User: How does a nanobody grip a site where greasy helical side chains lie beside polar loops? The target is an SGNH hydrolase-type esterase domain-containing protein from Oomycota.

Target sequence: MFANVVVAIRLYLALLWWKICGFLLYVMHVKSLKPANQYLHKAVIIGDDFAAGIGDYITIGNAGGIAQYLSPIIAQSDKVRHRWEIINAGVPGSTSADWLLNAARQNYKNVFSSRSMGDAEIVIVILGSVELRDPKASTFEVKKNLASLCDTLRKKGKKVCLATVASATPLASDTETIPLNTALEEFCKSTSTEEIPVVLGPRLDTYAFRRENSLAYDRFHFNSSGYKLLARNTADFLIPMMTAIEWSTWKKQLNQVEYDKALYD

Starting nanobody: QVQLVESGGGLVQAGGSLRLSCVVSGSSLSDYVPGWYRQAPGKQRELVAAIADEDNTDYVDSVKGRFTISKDNAKKTVYLQMNSLKPEDTADYFCNLLHPRRPNYHVWGQGTQVTVSS

A model of the two together, with the target as the first chain:
Amino acid sequence: MFANVVVAIRLYLALLWWKICGFLLYVMHVKSLKPANQYLHKAVIIGDDFAAGIGDYITIGNAGGIAQYLSPIIAQSDKVRHRWEIINAGVPGSTSADWLLNAARQNYKNVFSSRSMGDAEIVIVILGSVELRDPKASTFEVKKNLASLCDTLRKKGKKVCLATVASATPLASDTETIPLNTALEEFCKSTSTEEIPVVLGPRLDTYAFRRENSLAYDRFHFNSSGYKLLARNTADFLIPMMTAIEWSTWKKQLNQVEYDKALYD
Amino acid sequence: QVQLVESGGGLVQAGGSLRLSCVVSGSSLSDYVPGWYRQAPGKQRELVAAIADEDNTDYVDSVKGRFTISKDNAKKTVYLQMNSLKPEDTADYFCNLLHPRRPNYHVWGQGTQVTVSS
Repeated sequence: MFANVVVAIRLYLALLWWKICGFLLYVMHVKSLKPANQYLHKAVIIGDDFAAGIGDYITIGNAGGIAQYLSPIIAQSDKVRHRWEIINAGVPGSTSADWLLNAARQNYKNVFSSRSMGDAEIVIVILGSVELRDPKASTFEVKKNLASLCDTLRKKGKKVCLATVASATPLASDTETIPLNTALEEFCKSTSTEEIPVVLGPRLDTYAFRRENSLAYDRFHFNSSGYKLLARNTADFLIPMMTAIEWSTWKKQLNQVEYDKALYD
Repeated sequence: QVQLVESGGGLVQAGGSLRLSCVVSGSSLSDYVPGWYRQAPGKQRELVAAIADEDNTDYVDSVKGRFTISKDNAKKTVYLQMNSLKPEDTADYFCNLLHPRRPNYHVWGQGTQVTVSS
């Protein structure tokens, strides 16, 4: 009884500490945005525990996640010239069905009807791995739901970066996730267009992410090193999307100069 | 303080070639999005070509396949290679640098005349 109460109090304080650090890191992230940049674009990360950053014990809550590691990579990139706000909208415990347009939990609507996130131009989807820990979960239903979500996002003009699904079991066997990730890859290849791409992006199922050095104590969620690796991997897929959006933005300015030539002649 | 100096214009016969150059001083070329514009008598200035990087270029339809924009960051120079020139290409050609992070911030050159005779 008494020892259980002490453990519960310590866990609560750890969670509180995580929330406080998340706010502080969010404040620090806002200050690291490139100065004197009047072009602002948004990317939003949606999904489950891996989107939110669960397992990163020294990271700051929902304000952190992979967004905290991704933002400085983008800000320091030589290739990305505009300001990019990377928003963590992960909902721990959420399923692929919870993100469908008509789902009861309205996760999709809470993000894409909001003023702060709805105008995001890139959506990073990290979803399915937590859901598949439930032995009743169906990889067929997860694939169907992820494809439907990506289609809904693409109909709204969003560029999509879809993460693979990690195995619920340790490294030894991946009999369900390999076919799922293969089907997701085929979906991305068959659906993607140059204007509204959907790419199979960060690969949570690779050995680099499933090894002990990347995993938290529960041997399922990532630790800080795992989330840093995920952010670096994700940036490789985001940067081409970002430069294409920046190019489209500049093209409008190049043509508008003809419209506004009196200001410069 | 950023200044552009164009060169390479002149008179050329139809079917000929010219190479325009634009030398940038006072800043790094890699900070900007370069472009070439042209203005014929009685017409509005139009974008001819622009380049952000080797994968992101754009051309007006009338010059596609004939004109090539390029840049050399080390030499701080923007080029426009104009091949298979036509009389309708006759215009003043202007180098332009679009600021990568500020809308409506352009640096213009003085222009160089290209005349294509029949």

Expert: It has to cover nonpolar surface while satisfying the polar groups it buries. All structures and binding outcomes here are predictions, with no measurements behind them. Numbering runs sequentially along each chain, not by an antibody scheme. Each variant is compared with the parent, the best design so far.

User: Binder Val33, in CDR1, rests against target Trp250. What does V33G do?

Expert: The modelled interaction gets much weaker. Glycine hardly reaches Trp250, and binder Pro100 loses its backbone hydrogen bond to it, although binder Asp58 gains contact with target Lys251. Valine probably supports the packing around the indole.

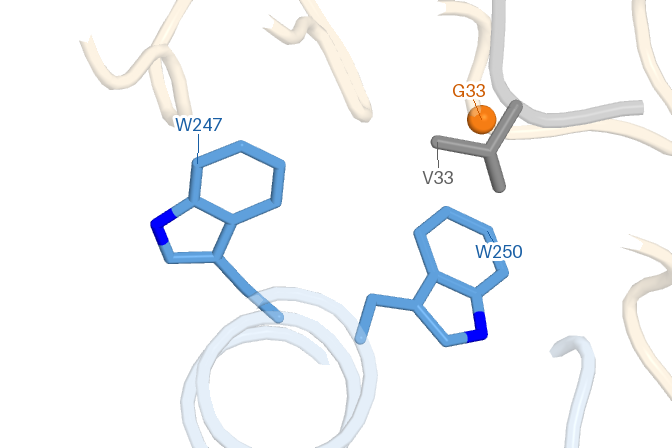
V33G beside target Trp247 and Trp250, with the old side chain gray, the new one orange and target residues blue. Only one of the repeated predictions is pictured each time, with dashes for its possible hydrogen bonds; a bond that most other predictions lack is treated as absent in the text.

User: And D31L, where CDR1's aspartate grazes target Arg81?

Expert: It is predicted to weaken binding sharply. Leucine makes no lasting target contact. Losing a negative charge near arginine may matter, but so faint a contact leaves the cause uncertain.

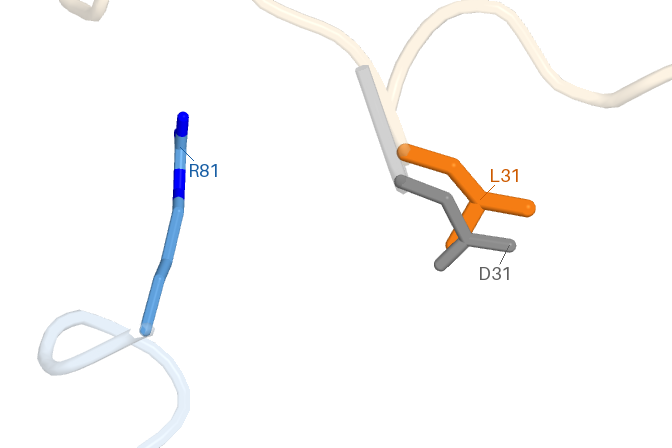
D31L with target Arg81.

User: His99 in CDR3 only brushes target Trp250. How does H99A fare?

Expert: It underperforms in silico. Alanine has no stable contact, binder Leu98 loses target Gln253, and binder His106 loses target Val257. Histidine may help shape the loop.

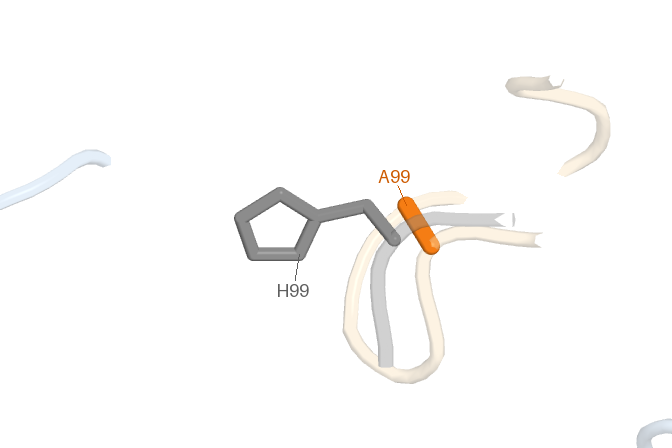
H99A, with no target residue close enough to draw.

User: Leu98, also in CDR3, nestles against target Trp250, Gln253 and Leu254. What about L98F?

Expert: The predicted effect is strongly negative. No reliable binding arrangement emerges, perhaps because the ring cannot fit leucine's space.

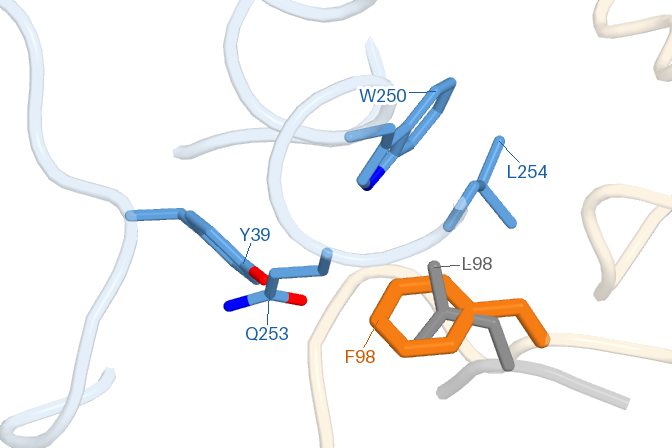
L98F with target Tyr39, Trp250, Gln253 and Leu254.

User: Back at the binder valine touching target Trp250, what does V33A give?

Expert: The modelled interface deteriorates greatly, and the nanobody's placement becomes uncertain. A methyl group seems too small to replace valine.

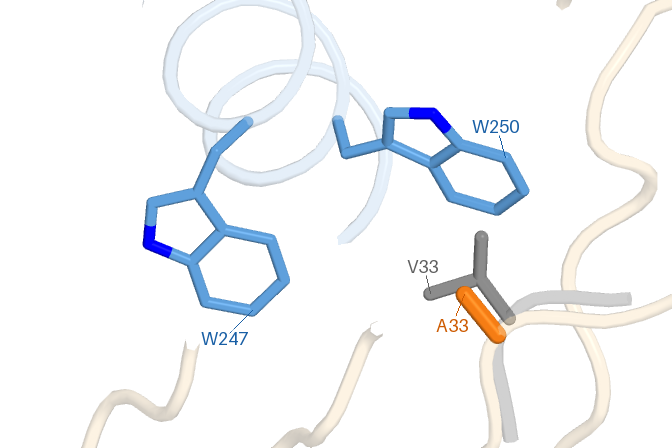
V33A with target Trp247 and Trp250.

User: CDR3's Tyr105 skims target Tyr264. Does Y105L matter?

Expert: The predicted effect is neutral, so the parent stays. Leucine holds no target contact and binder His106 leaves target Val257, suggesting that neither contact is essential.

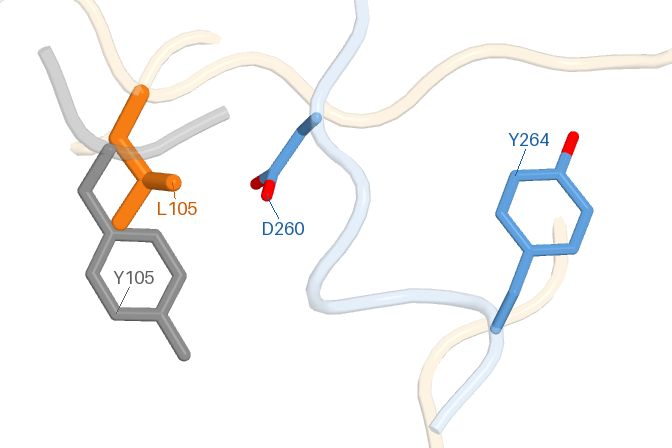
Y105L with target Asp260 and Tyr264.

User: What about the isomer L98I, at the binder leucine against target Trp250, Gln253 and Leu254?

Expert: It underperforms badly in silico. Isoleucine keeps Gln253 and Leu254 but misses Trp250, despite a new hydrogen bond from binder Asn104 to Gln253. With the phenylalanine result, this suggests that shape matters beyond hydrophobicity.

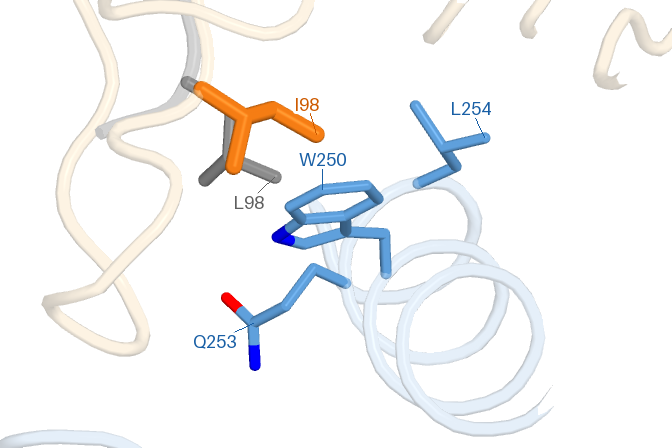
L98I with target Trp250, Gln253 and Leu254.

User: CDR3's Arg101 lies against target Asn37 and pairs backbones with Gln38. And R101Q?

Expert: Predicted binding is essentially unchanged. Glutamine pairs backbones with target Tyr39 instead and hydrogen-bonds to the main chain of target Arg81. The positive charge appears dispensable.

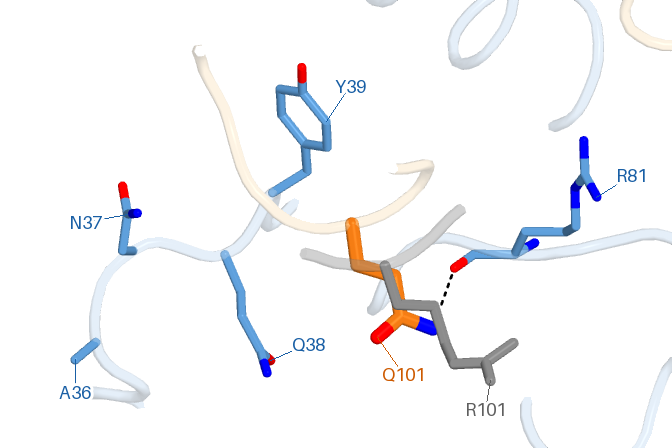
R101Q with target Asn37, Gln38, Tyr39 and Arg81.

User: CDR1's Ser30 makes a backbone hydrogen bond with target Arg81. What follows from S30M?

Expert: The variant matches the parent in silico. Methionine only grazes Arg81, so that bond probably contributes little.

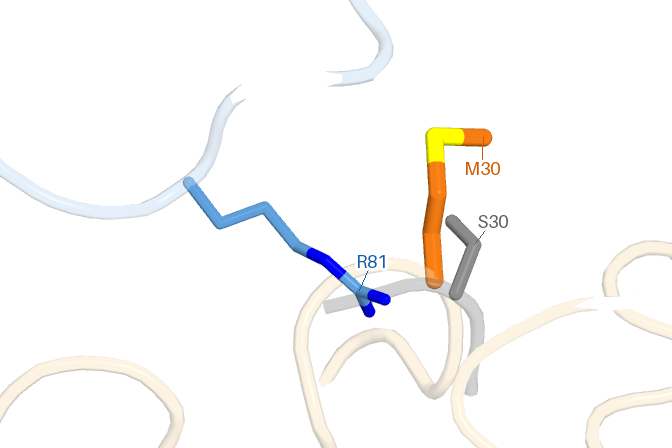
S30M with target Arg81.

User: How about V33F, putting a ring where binder valine meets target Trp250?

Expert: The modelled interaction gets far weaker, with no dependable placement. Smaller and larger replacements both lose, which suggests a space closely fitted to valine.

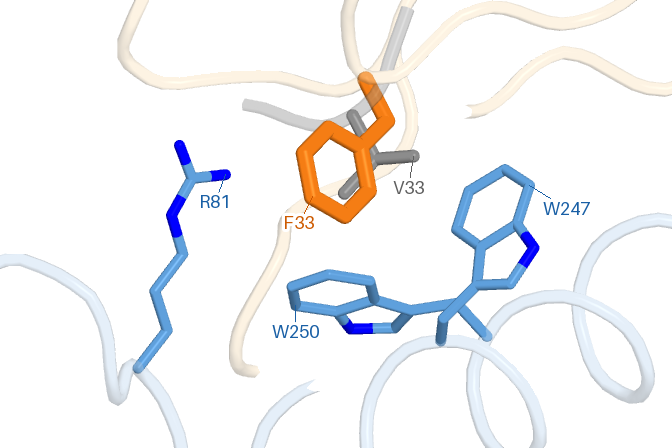
V33F with target Arg81, Trp247 and Trp250.

User: And Y105G, at the binder tyrosine that skims target Tyr264?

Expert: The modelled interface deteriorates. Glycine makes no lasting contact and the nanobody shifts: its Pro103 leaves target Tyr39, and its Asn104 loses a backbone hydrogen bond to target Gln253. Since leucine is tolerated, glycine may make the loop too flexible.

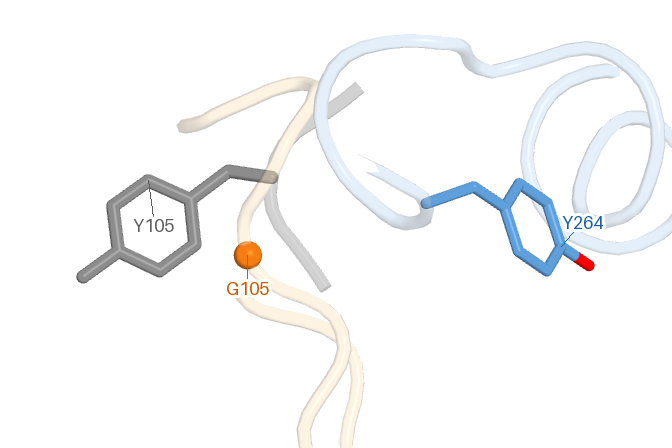
Y105G with target Tyr264.

User: In CDR3, Arg102 brushes target Tyr39, while Pro103 sits against target Gln38 and Tyr39. What does R102L/P103Q do?

Expert: It is predicted to strengthen binding and becomes the parent. Leu102 rests on target Gln38. Gln103 lies along target Asn37, Gln38 and Tyr39, pairing backbones with Asn37 and hydrogen-bonding to Gln38's main chain. Binder Asp58 also reaches target Lys251. Glutamine offers hydrogen-bond donors that proline lacks, which may suit this polar loop, but neither substitution can be credited alone.

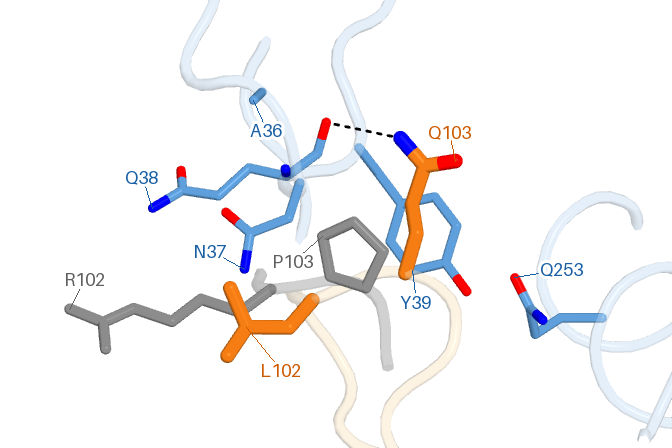
R102L/P103Q with target Asn37, Gln38, Tyr39 and Gln253.

User: With binder Leu102 now on target Gln38, what about L102Y?

Expert: The modelled interaction is about as strong, so leucine stays. Tyrosine touches target Asn37 and Gln38 and hydrogen-bonds to the latter, and binder Gln44 meets target Tyr259. Binder Asn104 loses its backbone bond to target Gln253, possibly cancelling those gains.

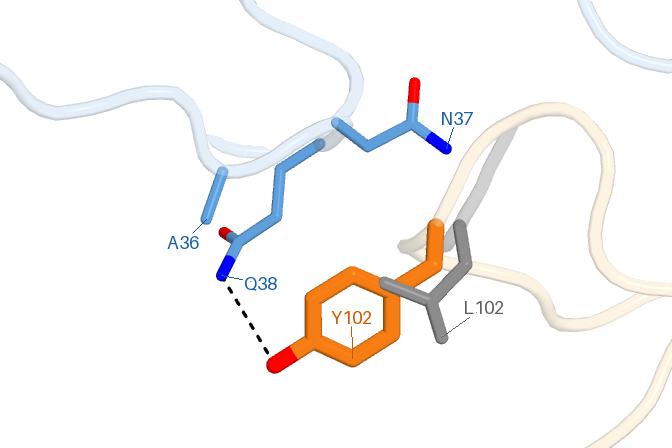
L102Y with target Ala36, Asn37 and Gln38.

User: Asn56 in CDR2 touches target Trp247. How does N56Y fare?

Expert: The modelled interface improves, and this variant is the new parent. Tyrosine covers target Thr243, Ala244 and Trp247, hydrogen-bonding to Thr243 and the backbone of Ala244. A ring tipped with a hydroxyl likely suits this partly nonpolar stretch of helix.

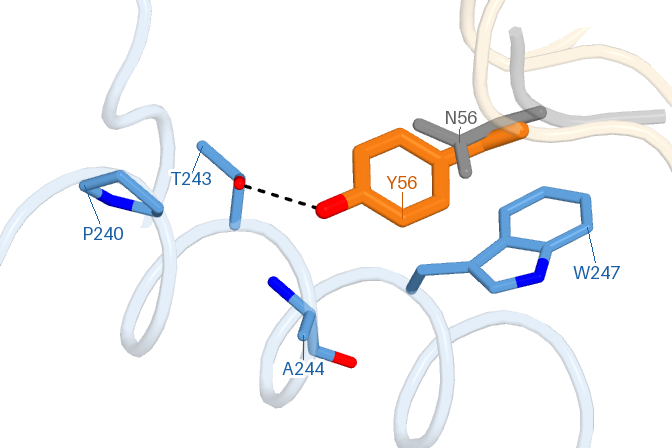
N56Y with target Pro240, Thr243, Ala244 and Trp247.

User: Binder Ser30 has its backbone bond with target Arg81, and CDR2's Ala50 now just grazes target Trp247 and Leu254. What about S30E/A50W?

Expert: The predicted effect is neutral, and neither substitution is kept. Glu30 scarcely meets Arg81. Trp50 contacts target Trp247, Trp250, Lys251 and Leu254, and binder Asp58 forms a salt bridge with Lys251. However, binder Tyr56 loses Thr243 and its bond to Ala244, so one set of contacts may simply replace another.

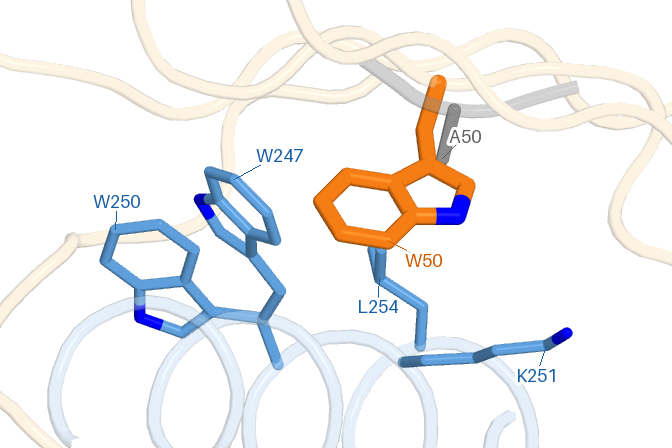
A50W with target Trp247, Trp250, Lys251 and Leu254.

User: CDR2's Ala52 sits against target Trp247 and Trp250, and Tyr56 spans target Thr243, Ala244 and Trp247. What does A52P/Y56N do?

Expert: It is predicted to weaken binding greatly. Pro52 and Asn56 each touch only Trp247. Binder Asp58 leaves that tryptophan and binder Ser30 loses its bond with target Arg81, though binder Leu102 gains target Asn37. Undoing the tyrosine probably explains part of the loss; proline may add to it, but is not tested alone.

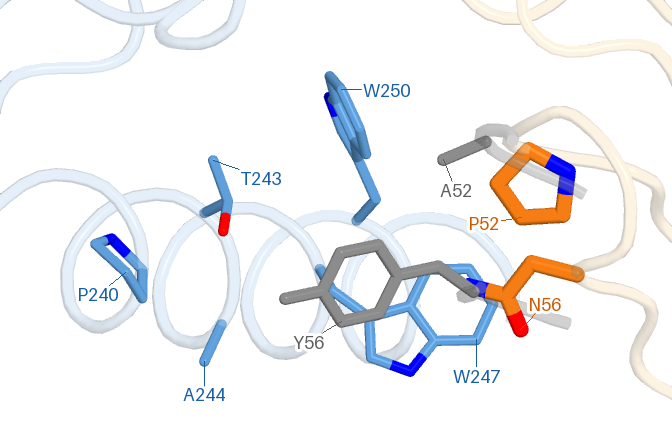
A52P/Y56N with target Thr243, Ala244, Trp247 and Trp250.

User: CDR3's Pro100 lies against target Arg81 and Trp250, with backbone hydrogen bonds to target His82 and Trp250. And P100M?

Expert: It outperforms the parent in silico and is carried forward. Methionine keeps the same partners and bonds, so the contacts do not explain the gain. Its flexible side chain may fit the space more closely.

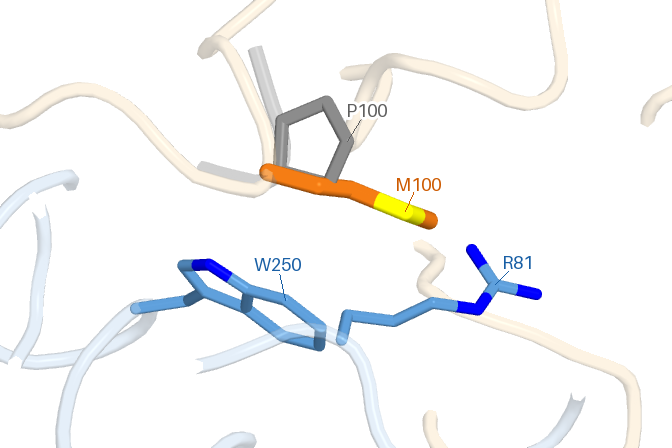
P100M with target Arg81 and Trp250.

User: Which design is best overall?

Expert: The one carrying N56Y/P100M/R102L/P103Q, which is predicted to bind much more strongly than the start, with a confidently modelled interface.

Final nanobody: QVQLVESGGGLVQAGGSLRLSCVVSGSSLSDYVPGWYRQAPGKQRELVAAIADEDYTDYVDSVKGRFTISKDNAKKTVYLQMNSLKPEDTADYFCNLLHMRLQNYHVWGQGTQVTVSS

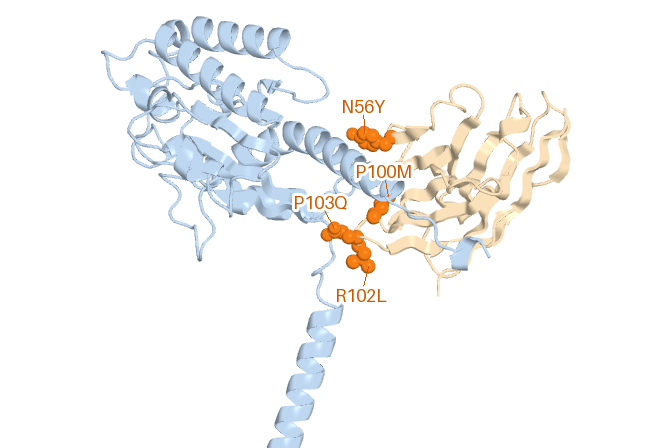
The final complex, with the target pale blue, the binder pale orange and side chains that differ from the start as orange spheres.

User: What does this target want from a binder?

Expert: The predictions favor closely fitted nonpolar side chains around target Trp250: binder Val33, Leu98 and Met100, with small Ala52 touching both Trp247 and Trp250. They favor tyrosine at binder position 56, where it packs and hydrogen-bonds along the helix. On the target's Asn37 to Tyr39 loop, they favor backbone pairing from CDR3 and the Leu102/Gln103 combination. Binder framework residues Tyr37 and Trp108 complete the grip at target Val257.

Binder positions 30, 101 and 102 tolerate the alternatives tried, and 105 accepts leucine. The predictions argue against resizing Val33, reshaping Leu98, replacing Asp31 with leucine, trimming His99 to alanine, putting glycine at 105, or combining Pro52 with Asn56.